Mutations in an antibody Fv against Desulfitibacter ribonuclease P protein

This site posed the problem of binding a strongly basic surface that also carried hydrophobic side chains. Arginines and a lysine lined a helical face beside a strand and neighboring loops, so a binder had to accommodate charge, nonpolar surface and exposed backbone close together. The target was the protein component of ribonuclease P from Desulfitibacter, possibly a single domain of it.

Target sequence: MVYYKKSENFRIGFSVSKKVGNAVVRNKVKRSLREICRKNLHLFPHGYDFIFIARPKIKGFSYQQVEREVVRKLKEVKL

Starting Fv: VH: QVQLVQSGAELKKPGASVKLSCKASGYTFTESIISWVKQATGQGLEWIGEIDLELGDTYYNEKFKGRATLTADKSTSTAYMELRSLRSEDSAVYFCARGNFPGAMRIWGTGTTVTVSS VL: DIQMTQSPSSLSASVGDRVTITCKASDHIYGYLAWYQQKPGQAPRLLISGATYLRTGVPSRFSGSGTGKDYTLTISSLQPEDFATYYCQQYLSYPLTFGGGTKVEIK

A model of the two together, with the target as the first chain:
């Protein structure tokens, strides 16, 4: 799930549901999402803030599966 | 409202270590990144690395690999940079700066002068 | 690593002049570029992020432009308080890198 809003700055935030796991697990998910976003910054439009929300079903996904989904959602962003 | 308070000037001998602090006030979820930047007298700016205050993750410039260690204390909103095996070339002003991911360095501290002399 | 080549290294201009500073990246940075101003004895100050987005409180005489590898900072009418060194910085990829700086001196 990704939300975006017009902004004078470009910022990316991450929110991980407490149902995904404890703080260690949630932080690992945040790190993976942050790394995925950094590797794919060329896909982000400027002039927006983005928030990525990880829901409990993310627990069954590999890093590569999460990356493909993030890339797919970014390519679907309409401006 | 966000301010960065940096520790005071340091005078060190070659081979010593220094640990600099950078206390942030007004922590926000989206501005959790503390970067460290070196500027030798009359020189340009050089990125040392950054630490995420929320996650604790660190990223380093390879030039400083093995000598710089970035840490943070989330409870006090304080970031630290330790630089080991000091050399005369390490004499510089060291800035901390705060920003969001992925971001420019939005708020800067006033810098800490480190002088390394024999 | 992405190197940032900034030009000129220094310039002198009169109050009221239009000043242009360029920054060239060794690879595409997709607009992930910041401009900083630094006055003697002070910390750098962020002027522009995202290549074109002025930070709140920065005078409108400052503007940024560019795409791909080539970026420009323009001061439309130089003021006495604009005497400073200006740095570009890419933040697309680690390590984050700065240009070598442009010292602007007012005649």
């Amino acid at each position: 799930m990704v939300y975006y809003k017009k902004s004078e700055n470009f910022r990316i935030g991450f929110s991980v549901s407490k149902k995904v796991g404890n703080a260690v697990v949630r932080n690992k998910v945040k790190r993976s999402l942050r790394e995925i976003c950094r590797k794919n910054l060329h896909l982000f439009p400027h002039g927006y803030d983005f928030i990525f929300i990880a829901r409990p079903k993310i627990k069954g996904f590999s890093y590569q599966q999460v990356e493909r989904e993030v890339v797919r959602k970014l390519k679907e962003v309409k401006l | 409202q966000v301010q960065l308070v940096q520790s005071g000037a340091e005078l060190k001998k070659p081979g010593a270590s220094v640990k600099l602090s950078c206390k942030a006030s007004g922590y926000t979820f989206t501005e959790s990144i503390i970067s460290w930047v070196k500027q030798a007298t009359g020189q340009g700016l050089e990125w040392i690395g950054e630490i995420d205050l929320e996650l604790g993750d660190t990223y380093y410039n390879e030039k400083f690999k093995g000598r710089a260690t970035l840490t943070a204390d989330k409870s006090t909103s304080t970031a630290y940079m330790e630089l080991r095996s000091l050399r005369s070339e390490d004499s510089a002003v060291y800035f901390c700066a705060r920003g969001n991911f992925p971001g420019a360095m939005r708020i800067w501290g006033t810098g800490t002068t480190v002088t390394v002399s024999s | 690593d992405i190197q940032m080549t900034q030009s000129p290294s220094s310039l002198s201009a009169s109050v009221g002049d239009r000043v242009t500073i360029t920054c060239k990246a060794s690879d595409h940075i997709y607009g992930y570029l910041a401009w900083y101003q630094q006055k003697p004895g002070q910390a750098p100050r962020l002027l522009i992020s995202g290549a074109t987005y002025l930070r709140t409180g920065v005078p409108s005489r400052f503007s940024g432009s560019g795409t791909g590898k080539d970026y420009t900072l323009t001061i439309s009418s130089l003021q006495p308080e604009d005497f400073a060194t200006y740095y570009c910085q890419q933040y697309l990829s680690y390590p984050l890198t700065f240009g070598g700086g442009t010292k602007v001196e007012i005649k």

All structures and binding effects described here were computed, and however plausible, none was measured. Numbering runs sequentially along each chain. Binder residues carry a VH or VL label, and unlabeled residues belong to the target. Each variant was compared with the parent sequence, meaning the best design up to that point.

Variant 1. VH p.Asn100Phe in CDR-H3 was combined with VL p.Leu96Phe in CDR-L3. The asparagine had hydrogen-bonded to the Phe10 backbone and rested against Arg11, while the leucine only grazed Arg38. The pair was predicted to make a tighter binder and became the parent sequence. VH Phe100 lay against Asn9 and Arg11, and VL Phe96 against Arg38. Elsewhere, VL Arg55 gained a hydrogen bond to Asn9, and VL Leu92 lost its backbone bond to Arg38. Aromatic rings can pair well with arginine side chains, which may explain the gain, although neither mutation was tested alone.

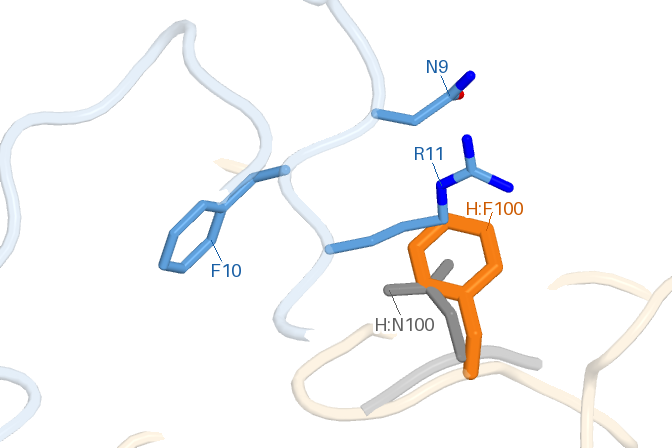
VH p.Asn100Phe is shown near Asn9, Phe10 and Arg11, with the old side chain in gray, the new one in orange and target residues in blue. Here and below, any dashes link polar atoms that lie close in one sampled model; the description keeps to bonds found in a majority of the models.

Variant 2. VH p.Pro102Trp in CDR-H3 was paired with VL p.Tyr32Phe in CDR-L1. The proline had nestled among Phe10, Arg11, Ile12 and Leu41. The tyrosine had touched Phe10, Leu41 and His46 and hydrogen-bonded to the Leu41 backbone. Our calculations indicated that the pair strongly disfavored complex formation, and it was discarded. No reliable binding mode emerged. Tryptophan may have been too large for the proline's niche, and phenylalanine lacked the hydroxyl that presumably made the hydrogen bond.

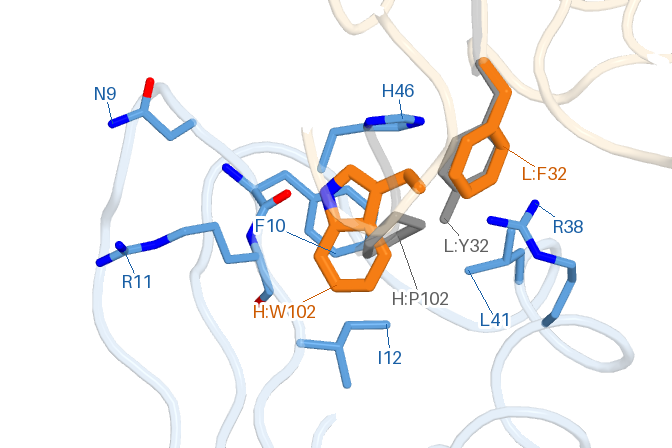
VH p.Pro102Trp and VL p.Tyr32Phe are overlaid on the parent pose near Phe10, Arg11, Ile12, Leu41 and His46.

Variant 3. VH p.Leu55Ile in CDR-H2 came with VH p.Phe100Arg. The leucine had lain across Asn27, Lys30 and Arg31, with a backbone hydrogen bond to Arg31, and the phenylalanine had covered Asn9 and Arg11. The computed outcome was strongly negative for binding, so the parent sequence stood. The complex could not be modelled with confidence. An arginine beside Arg11 could have been repelled, and isoleucine's branching near the backbone could have fitted the helix poorly.

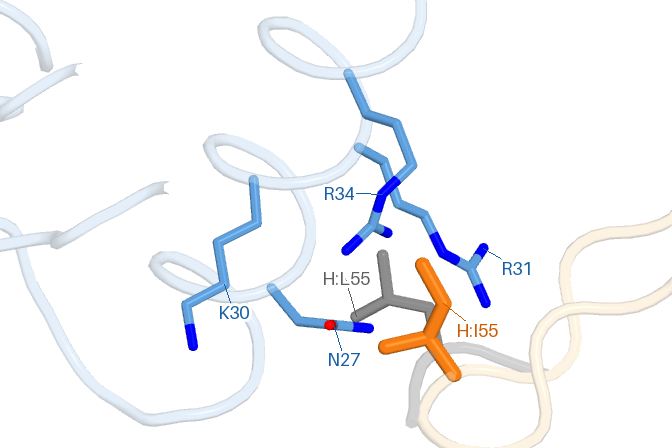
VH p.Leu55Ile is shown beside Asn27, Lys30, Arg31 and Arg34.

Variant 4. VH p.Phe101Asp in CDR-H3 was joined by VL p.Tyr91Glu in CDR-L3. The phenylalanine had sat among Ile12, Phe14, Arg34, Cys37 and Arg38, its backbone hydrogen-bonded to that of Ile12. The tyrosine's backbone had bonded to Arg38. These mutations were predicted to make a far looser binder and were dropped. No dependable pose was found. Despite the nearby arginines, the pocket between strand and helix was substantially nonpolar and probably ill-suited to a carboxylate, though the VL mutation may also have contributed.

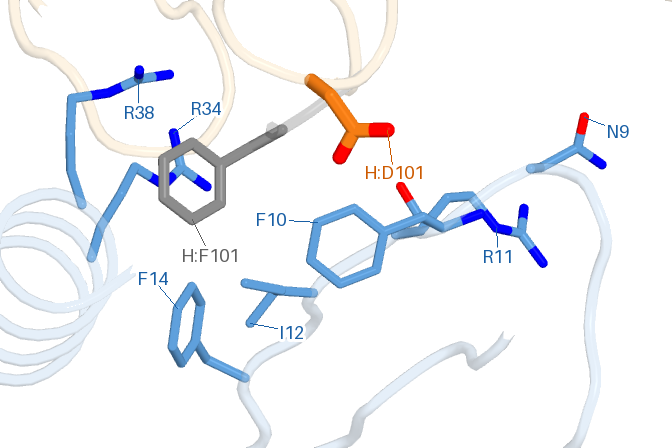
VH p.Phe101Asp is overlaid on the parent pose among Ile12, Phe14, Arg34 and Arg38.

Variant 5. VL p.Gly31Arg in CDR-L1 accompanied VL p.Leu92Phe in CDR-L3. The glycine had just brushed His46, and the leucine had leaned on Leu41. Our calculations indicated that the pair was about neutral toward complex formation, and the parent sequence was kept. VL Arg31 rested against His46, while VL Phe92 reached both Leu41 and His42. The added contact brought no evident benefit, perhaps because it lay at the edge of the site.

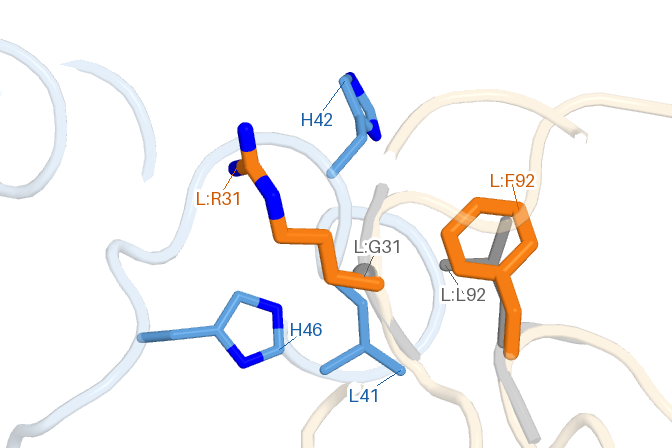
VL p.Leu92Phe and VL p.Gly31Arg are shown with Leu41, His42 and His46.

Variant 6. VH p.Glu31Asp in CDR-H1 was combined with VH p.Gly103Ser in CDR-H3. Neither original residue had touched the target consistently. The computed outcome was positive for binding, and this variant became the parent sequence. VH Asp31 only grazed Arg11, and VH Ser103 skimmed Asn9 and Phe10. Elsewhere, VH Arg106 settled against Asn9, and hydrogen bonds returned between VL Thr56 and Glu8 and between the VL Leu92 backbone and Arg38. VL Arg55 lost its bond to Asn9, and VL Tyr53 lost its Glu8 contact and its bond to the Gly47 backbone. The faint direct contacts did not explain the gain, though serine may have steadied the loop.

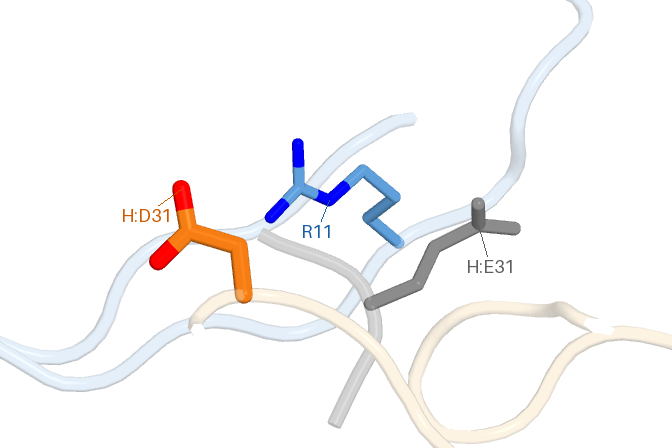
VH p.Glu31Asp is shown near Arg11.

Variant 7. VH p.Ile33Val in CDR-H1 was paired with VL p.Tyr30Asp in CDR-L1. The isoleucine had marginal contact with Arg34, while the tyrosine lay against His42 and bonded to His46 through its backbone. The pair was predicted to loosen binding and was not retained. VH Val33 made no lasting contact, and VL Asp30 kept the backbone bond but no longer covered His42. Losing the ring against that histidine was a plausible cause, though not an isolated one.

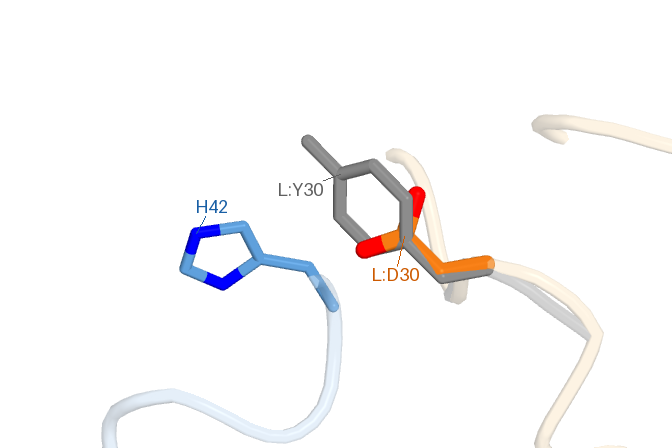
VL p.Tyr30Asp is shown beside His42.

Variant 8. VH p.Pro102Gly came with VL p.Gly31Ser. In this parent sequence the proline had fitted against Arg11, Ile12 and Leu41, and the glycine had brushed His46. Our calculations indicated that the pair disfavored complex formation, so it was set aside. VH Gly102 retained only a glancing contact with Phe10, while VL Ser31 met His46. Arg34 exchanged its partners VH Glu50 and VH Tyr59 for VH Glu54 and VH Leu55. Removing the proline ring probably cost both nonpolar contact and loop rigidity.

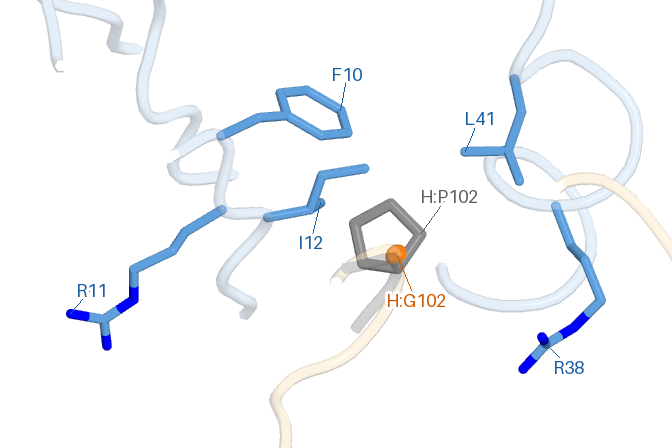
VH p.Pro102Gly is shown among Phe10, Arg11, Ile12, Arg38 and Leu41.

Variant 9. VH p.Pro102Gly was next combined with VL p.Tyr32Phe. The proline had contacted Arg11, Ile12 and Leu41, and the tyrosine had lain against Leu41 and His46 while bonding to the Leu41 backbone. The computed outcome was strongly negative for binding, and the parent sequence remained. No trustworthy pose resulted. The drop exceeded that of variant 8, which shared the VH mutation, suggesting that the tyrosine hydroxyl mattered, at least once the proline was gone.

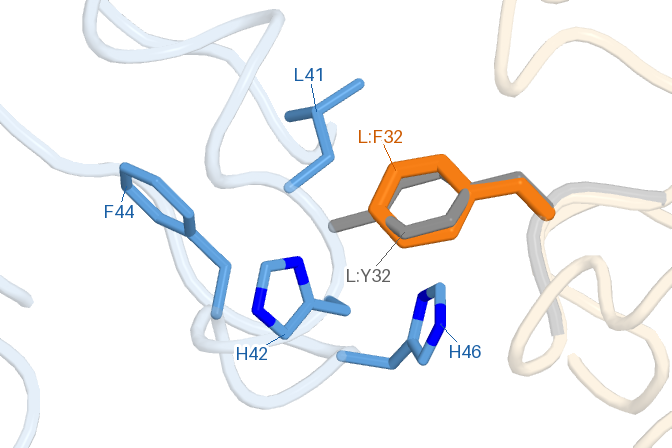
VL p.Tyr32Phe is overlaid on the parent pose near Leu41, His42, Phe44 and His46.

Variant 10. VH p.Leu55Glu was paired with VH p.Ser103Ile. The leucine had spanned Asn27, Lys30 and Arg31, and the serine had skimmed Asn9 and Phe10. A looser binder was predicted, and neither mutation was kept. VH Glu55 still touched Asn27 and Lys30 but lost Arg31, backbone bond included, while VH Ile103 remained peripheral. VH Thr30 reached Arg11, but VH Glu54 lost its salt bridge with Lys30 and VH Tyr59 left Arg34. The extra acid formed no salt bridge, suggesting that leucine's shape served this spot better than another charge.

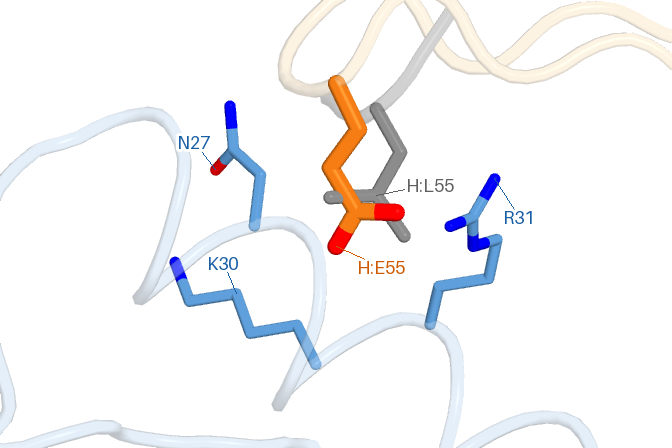
VH p.Leu55Glu is shown with Asn27, Lys30 and Arg31.

Variant 11. VL p.Tyr32Trp accompanied VL p.Leu92Gln. Both original residues had rested on Leu41, with the tyrosine also touching His46 and bonding to the Leu41 backbone, and the leucine's backbone bonding to Arg38. Our calculations indicated that the pair disfavored complex formation, and it was dropped. VL Trp32 preserved the tyrosine's contacts and added Phe44, but VL Gln92 only grazed Arg38, Leu41 and His42. VL Gly31 gained a backbone bond to His46, and VH Arg106 no longer lay against Asn9. The polar glutamine probably covered Leu41 poorly, although a cost from tryptophan's bulk could not be excluded.

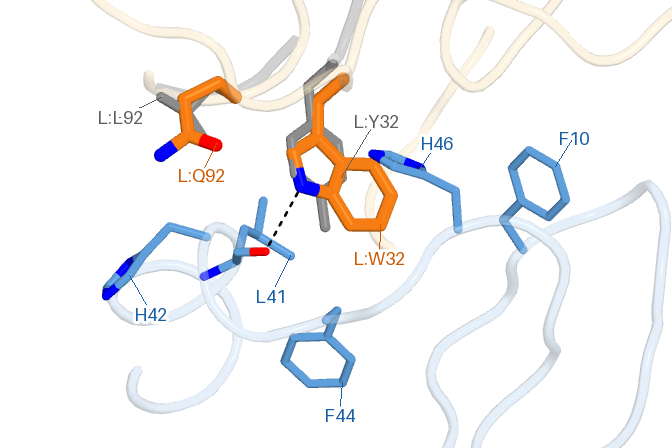
VL p.Tyr32Trp and VL p.Leu92Gln are shown near Phe10, Leu41, His42, Phe44 and His46.

Variant 12. VH p.Ser103Arg was combined with VL p.Tyr91Arg. The serine had lightly touched Asn9 and Phe10, and the tyrosine's backbone had bonded to Arg38. The computed outcome was negative for binding, leaving the parent sequence in place. VH Arg103 lay on Phe10 and hydrogen-bonded to His46, but VL Arg91 lost the Arg38 bond and merely brushed Leu41. VH Glu50 and VH Tyr59 also lost Arg34. Added positive charge near this basic face may have outweighed the new contacts.

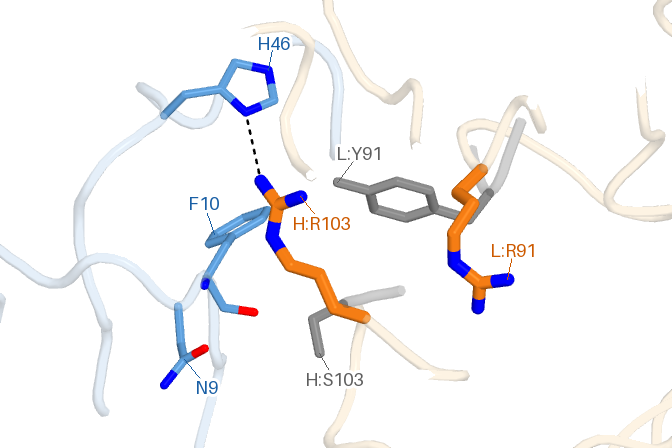
VH p.Ser103Arg and VL p.Tyr91Arg are shown with Asn9, Phe10 and His46.

Variant 13. VL p.Gly31Ser was paired with VL p.Arg55Lys in CDR-L2. The glycine had grazed His46, and the arginine had no persistent contact in this parent sequence. Binding was predicted to be neither tighter nor looser, and the pair was not adopted. VL Ser31 rested on His46, and VL Lys55 hydrogen-bonded to Asn9 and the Glu8 backbone, while VH Arg106 stopped resting against Asn9. Such polar contacts may have offered little over bonds to water. The apparent tolerance of serine also pointed toward the proline mutation as the liability in variant 8.

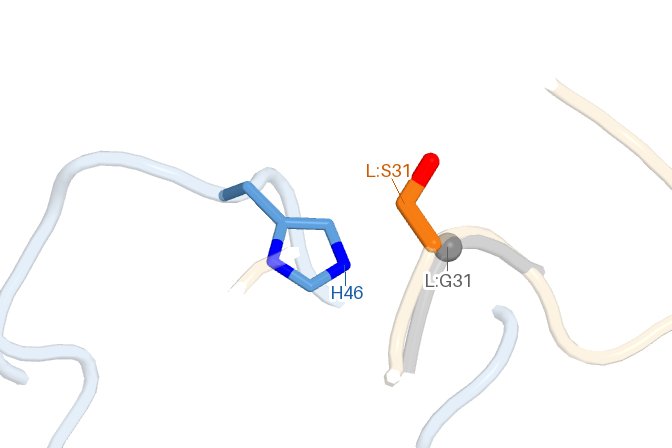
VL p.Gly31Ser is shown beside His46.

Variant 14. VH p.Asp52Glu in CDR-H2 came with VL p.Phe96Gln. The aspartate had formed a salt bridge with Arg34, and the phenylalanine had lain against Arg38. Our calculations indicated that the pair was roughly neutral toward complex formation, so the parent sequence stayed. VH Glu52 kept the bridge and also rested along Arg34, whereas VL Gln96 lost steady contact. VH Glu50 and VH Tyr59 let go of Arg34. Either the longer acid compensated, or these lost contacts, including that of the VL ring, were dispensable.

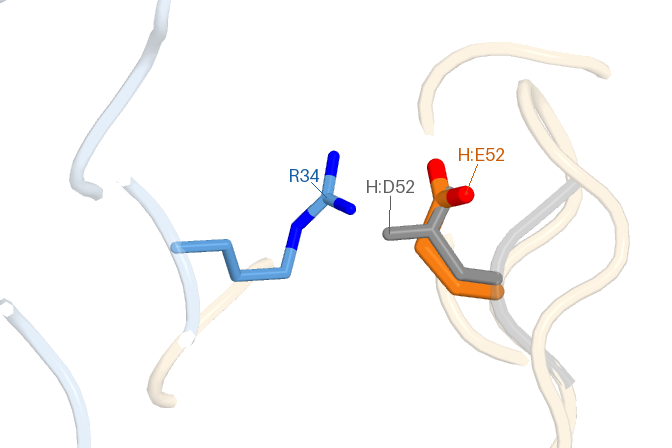
VH p.Asp52Glu is shown with Arg34.

Variant 15. VH p.Leu55Tyr was combined with VH p.Pro102His. The leucine had covered Asn27, Lys30 and Arg31, and the proline had sat against Arg11, Ile12 and Leu41. The computed outcome was strongly negative for binding, and the variant was discarded. VH Tyr55 shifted to Lys30 and Arg34, while VH His102 touched Leu41 and hydrogen-bonded to Arg38 but left Arg11 and Ile12. VL Gly31 gained a backbone bond to His46, but VH Asp57 no longer rested on Arg31, and VH Glu50 and VH Tyr59 lost their bonds to Arg34. Both larger rings probably disturbed a close fit.

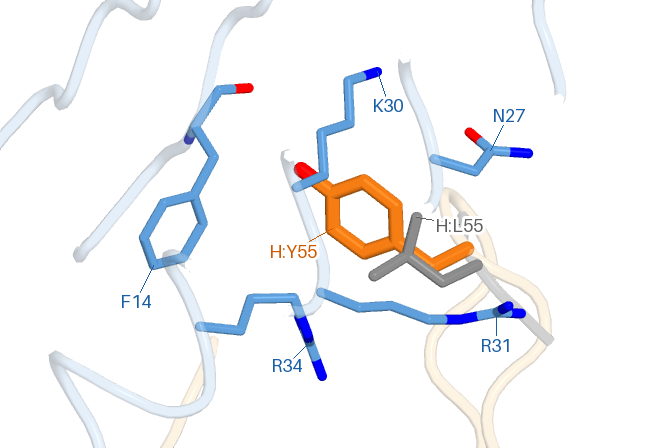
VH p.Leu55Tyr is shown near Phe14, Asn27, Lys30, Arg31 and Arg34.

Variant 16. VL p.Gly31Ala accompanied VL p.Leu92Phe. The glycine had brushed His46, and the leucine had touched Leu41 with its backbone bonded to Arg38. Predicted binding was essentially unchanged, and the parent sequence was retained. VL Ala31 met His46, and VL Phe92 reproduced the leucine's contacts, although VL Tyr91 lost its backbone bond to Arg38. As in variant 5, phenylalanine seemed an adequate nonpolar substitute beside Leu41.

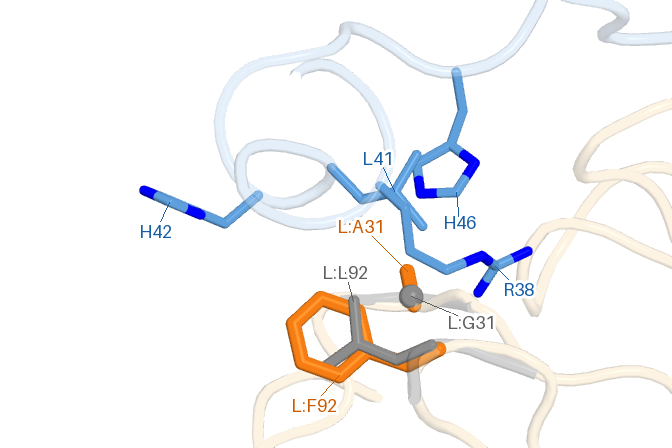
VL p.Leu92Phe and VL p.Gly31Ala are shown with Arg38, Leu41, His42 and His46.

Variant 17. VH p.Pro102Gly was paired with VH p.Arg106Asp, also in CDR-H3. The proline had contacted Arg11, Ile12 and Leu41, while the arginine had rested on Asn9 and bonded to the backbone of Glu8 and Asn9. Our calculations indicated that the pair disfavored complex formation, and it was not kept. VH Gly102 only skimmed Phe10 and Ile12, and VH Asp106 scarcely reached Asn9, although VH Ser103 gained a bond to the Asn9 backbone. Arg34 changed partners as in variant 8, suggesting a recurring response to losing the proline. Aspartate also could not replace arginine as a hydrogen-bond donor.

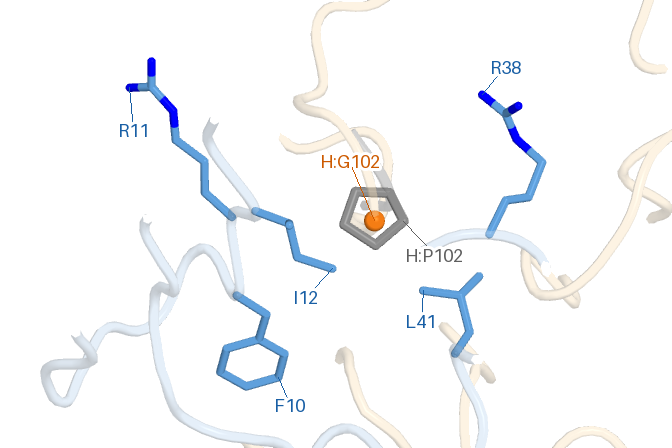
VH p.Pro102Gly is shown with Phe10, Arg11, Ile12, Arg38 and Leu41.

The best design overall was variant 6, carrying VH p.Glu31Asp, VH p.Asn100Phe, VH p.Gly103Ser and VL p.Leu96Phe. It was predicted to bind far better than the starting Fv, with moderate confidence in the modelled interface.

Final Fv: VH: QVQLVQSGAELKKPGASVKLSCKASGYTFTDSIISWVKQATGQGLEWIGEIDLELGDTYYNEKFKGRATLTADKSTSTAYMELRSLRSEDSAVYFCARGFFPSAMRIWGTGTTVTVSS VL: DIQMTQSPSSLSASVGDRVTITCKASDHIYGYLAWYQQKPGQAPRLLISGATYLRTGVPSRFSGSGTGKDYTLTISSLQPEDFATYYCQQYLSYPFTFGGGTKVEIK

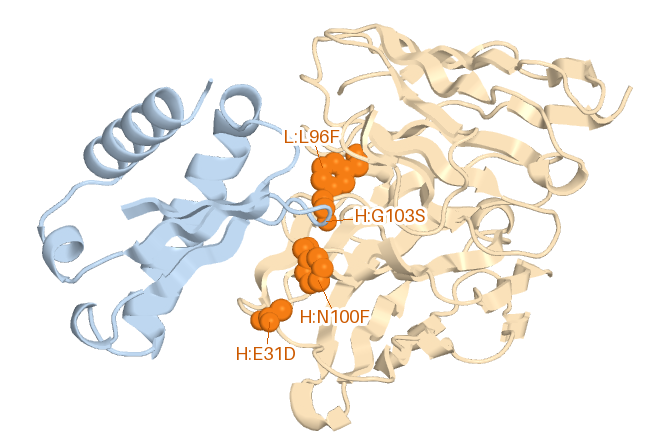
The whole final complex is shown with the target in pale blue, the binder in pale orange and side chains that differ from the start as orange spheres.

Because mutations came in pairs, preferences at single positions remained inferences. The predictions favored a nonpolar CDR-H3 center, with VH Phe100 against Arg11, VH Phe101 between strand and helix, and compact VH Pro102 against Ile12 and Leu41. Along the basic helix, they favored VH Leu55 flanked by acids, with VH Glu54 facing Lys30, VH Asp57 facing Arg31, and VH Glu50 and an acid at VH position 52 facing Arg34. Around Leu41, His42 and His46, they favored VL Tyr30, VL Tyr32 with its hydroxyl, and leucine or phenylalanine at VL position 92. They also supported keeping VL Tyr91 near Arg38 and VH Arg106 at the Glu8 and Asn9 backbone, while VL position 31 appeared tolerant.

The predictions argued against replacing VH Pro102 or VH Leu55, adding arginines to CDR-H3 or CDR-L3, and trading well-seated aromatic rings for acids simply because the target was basic.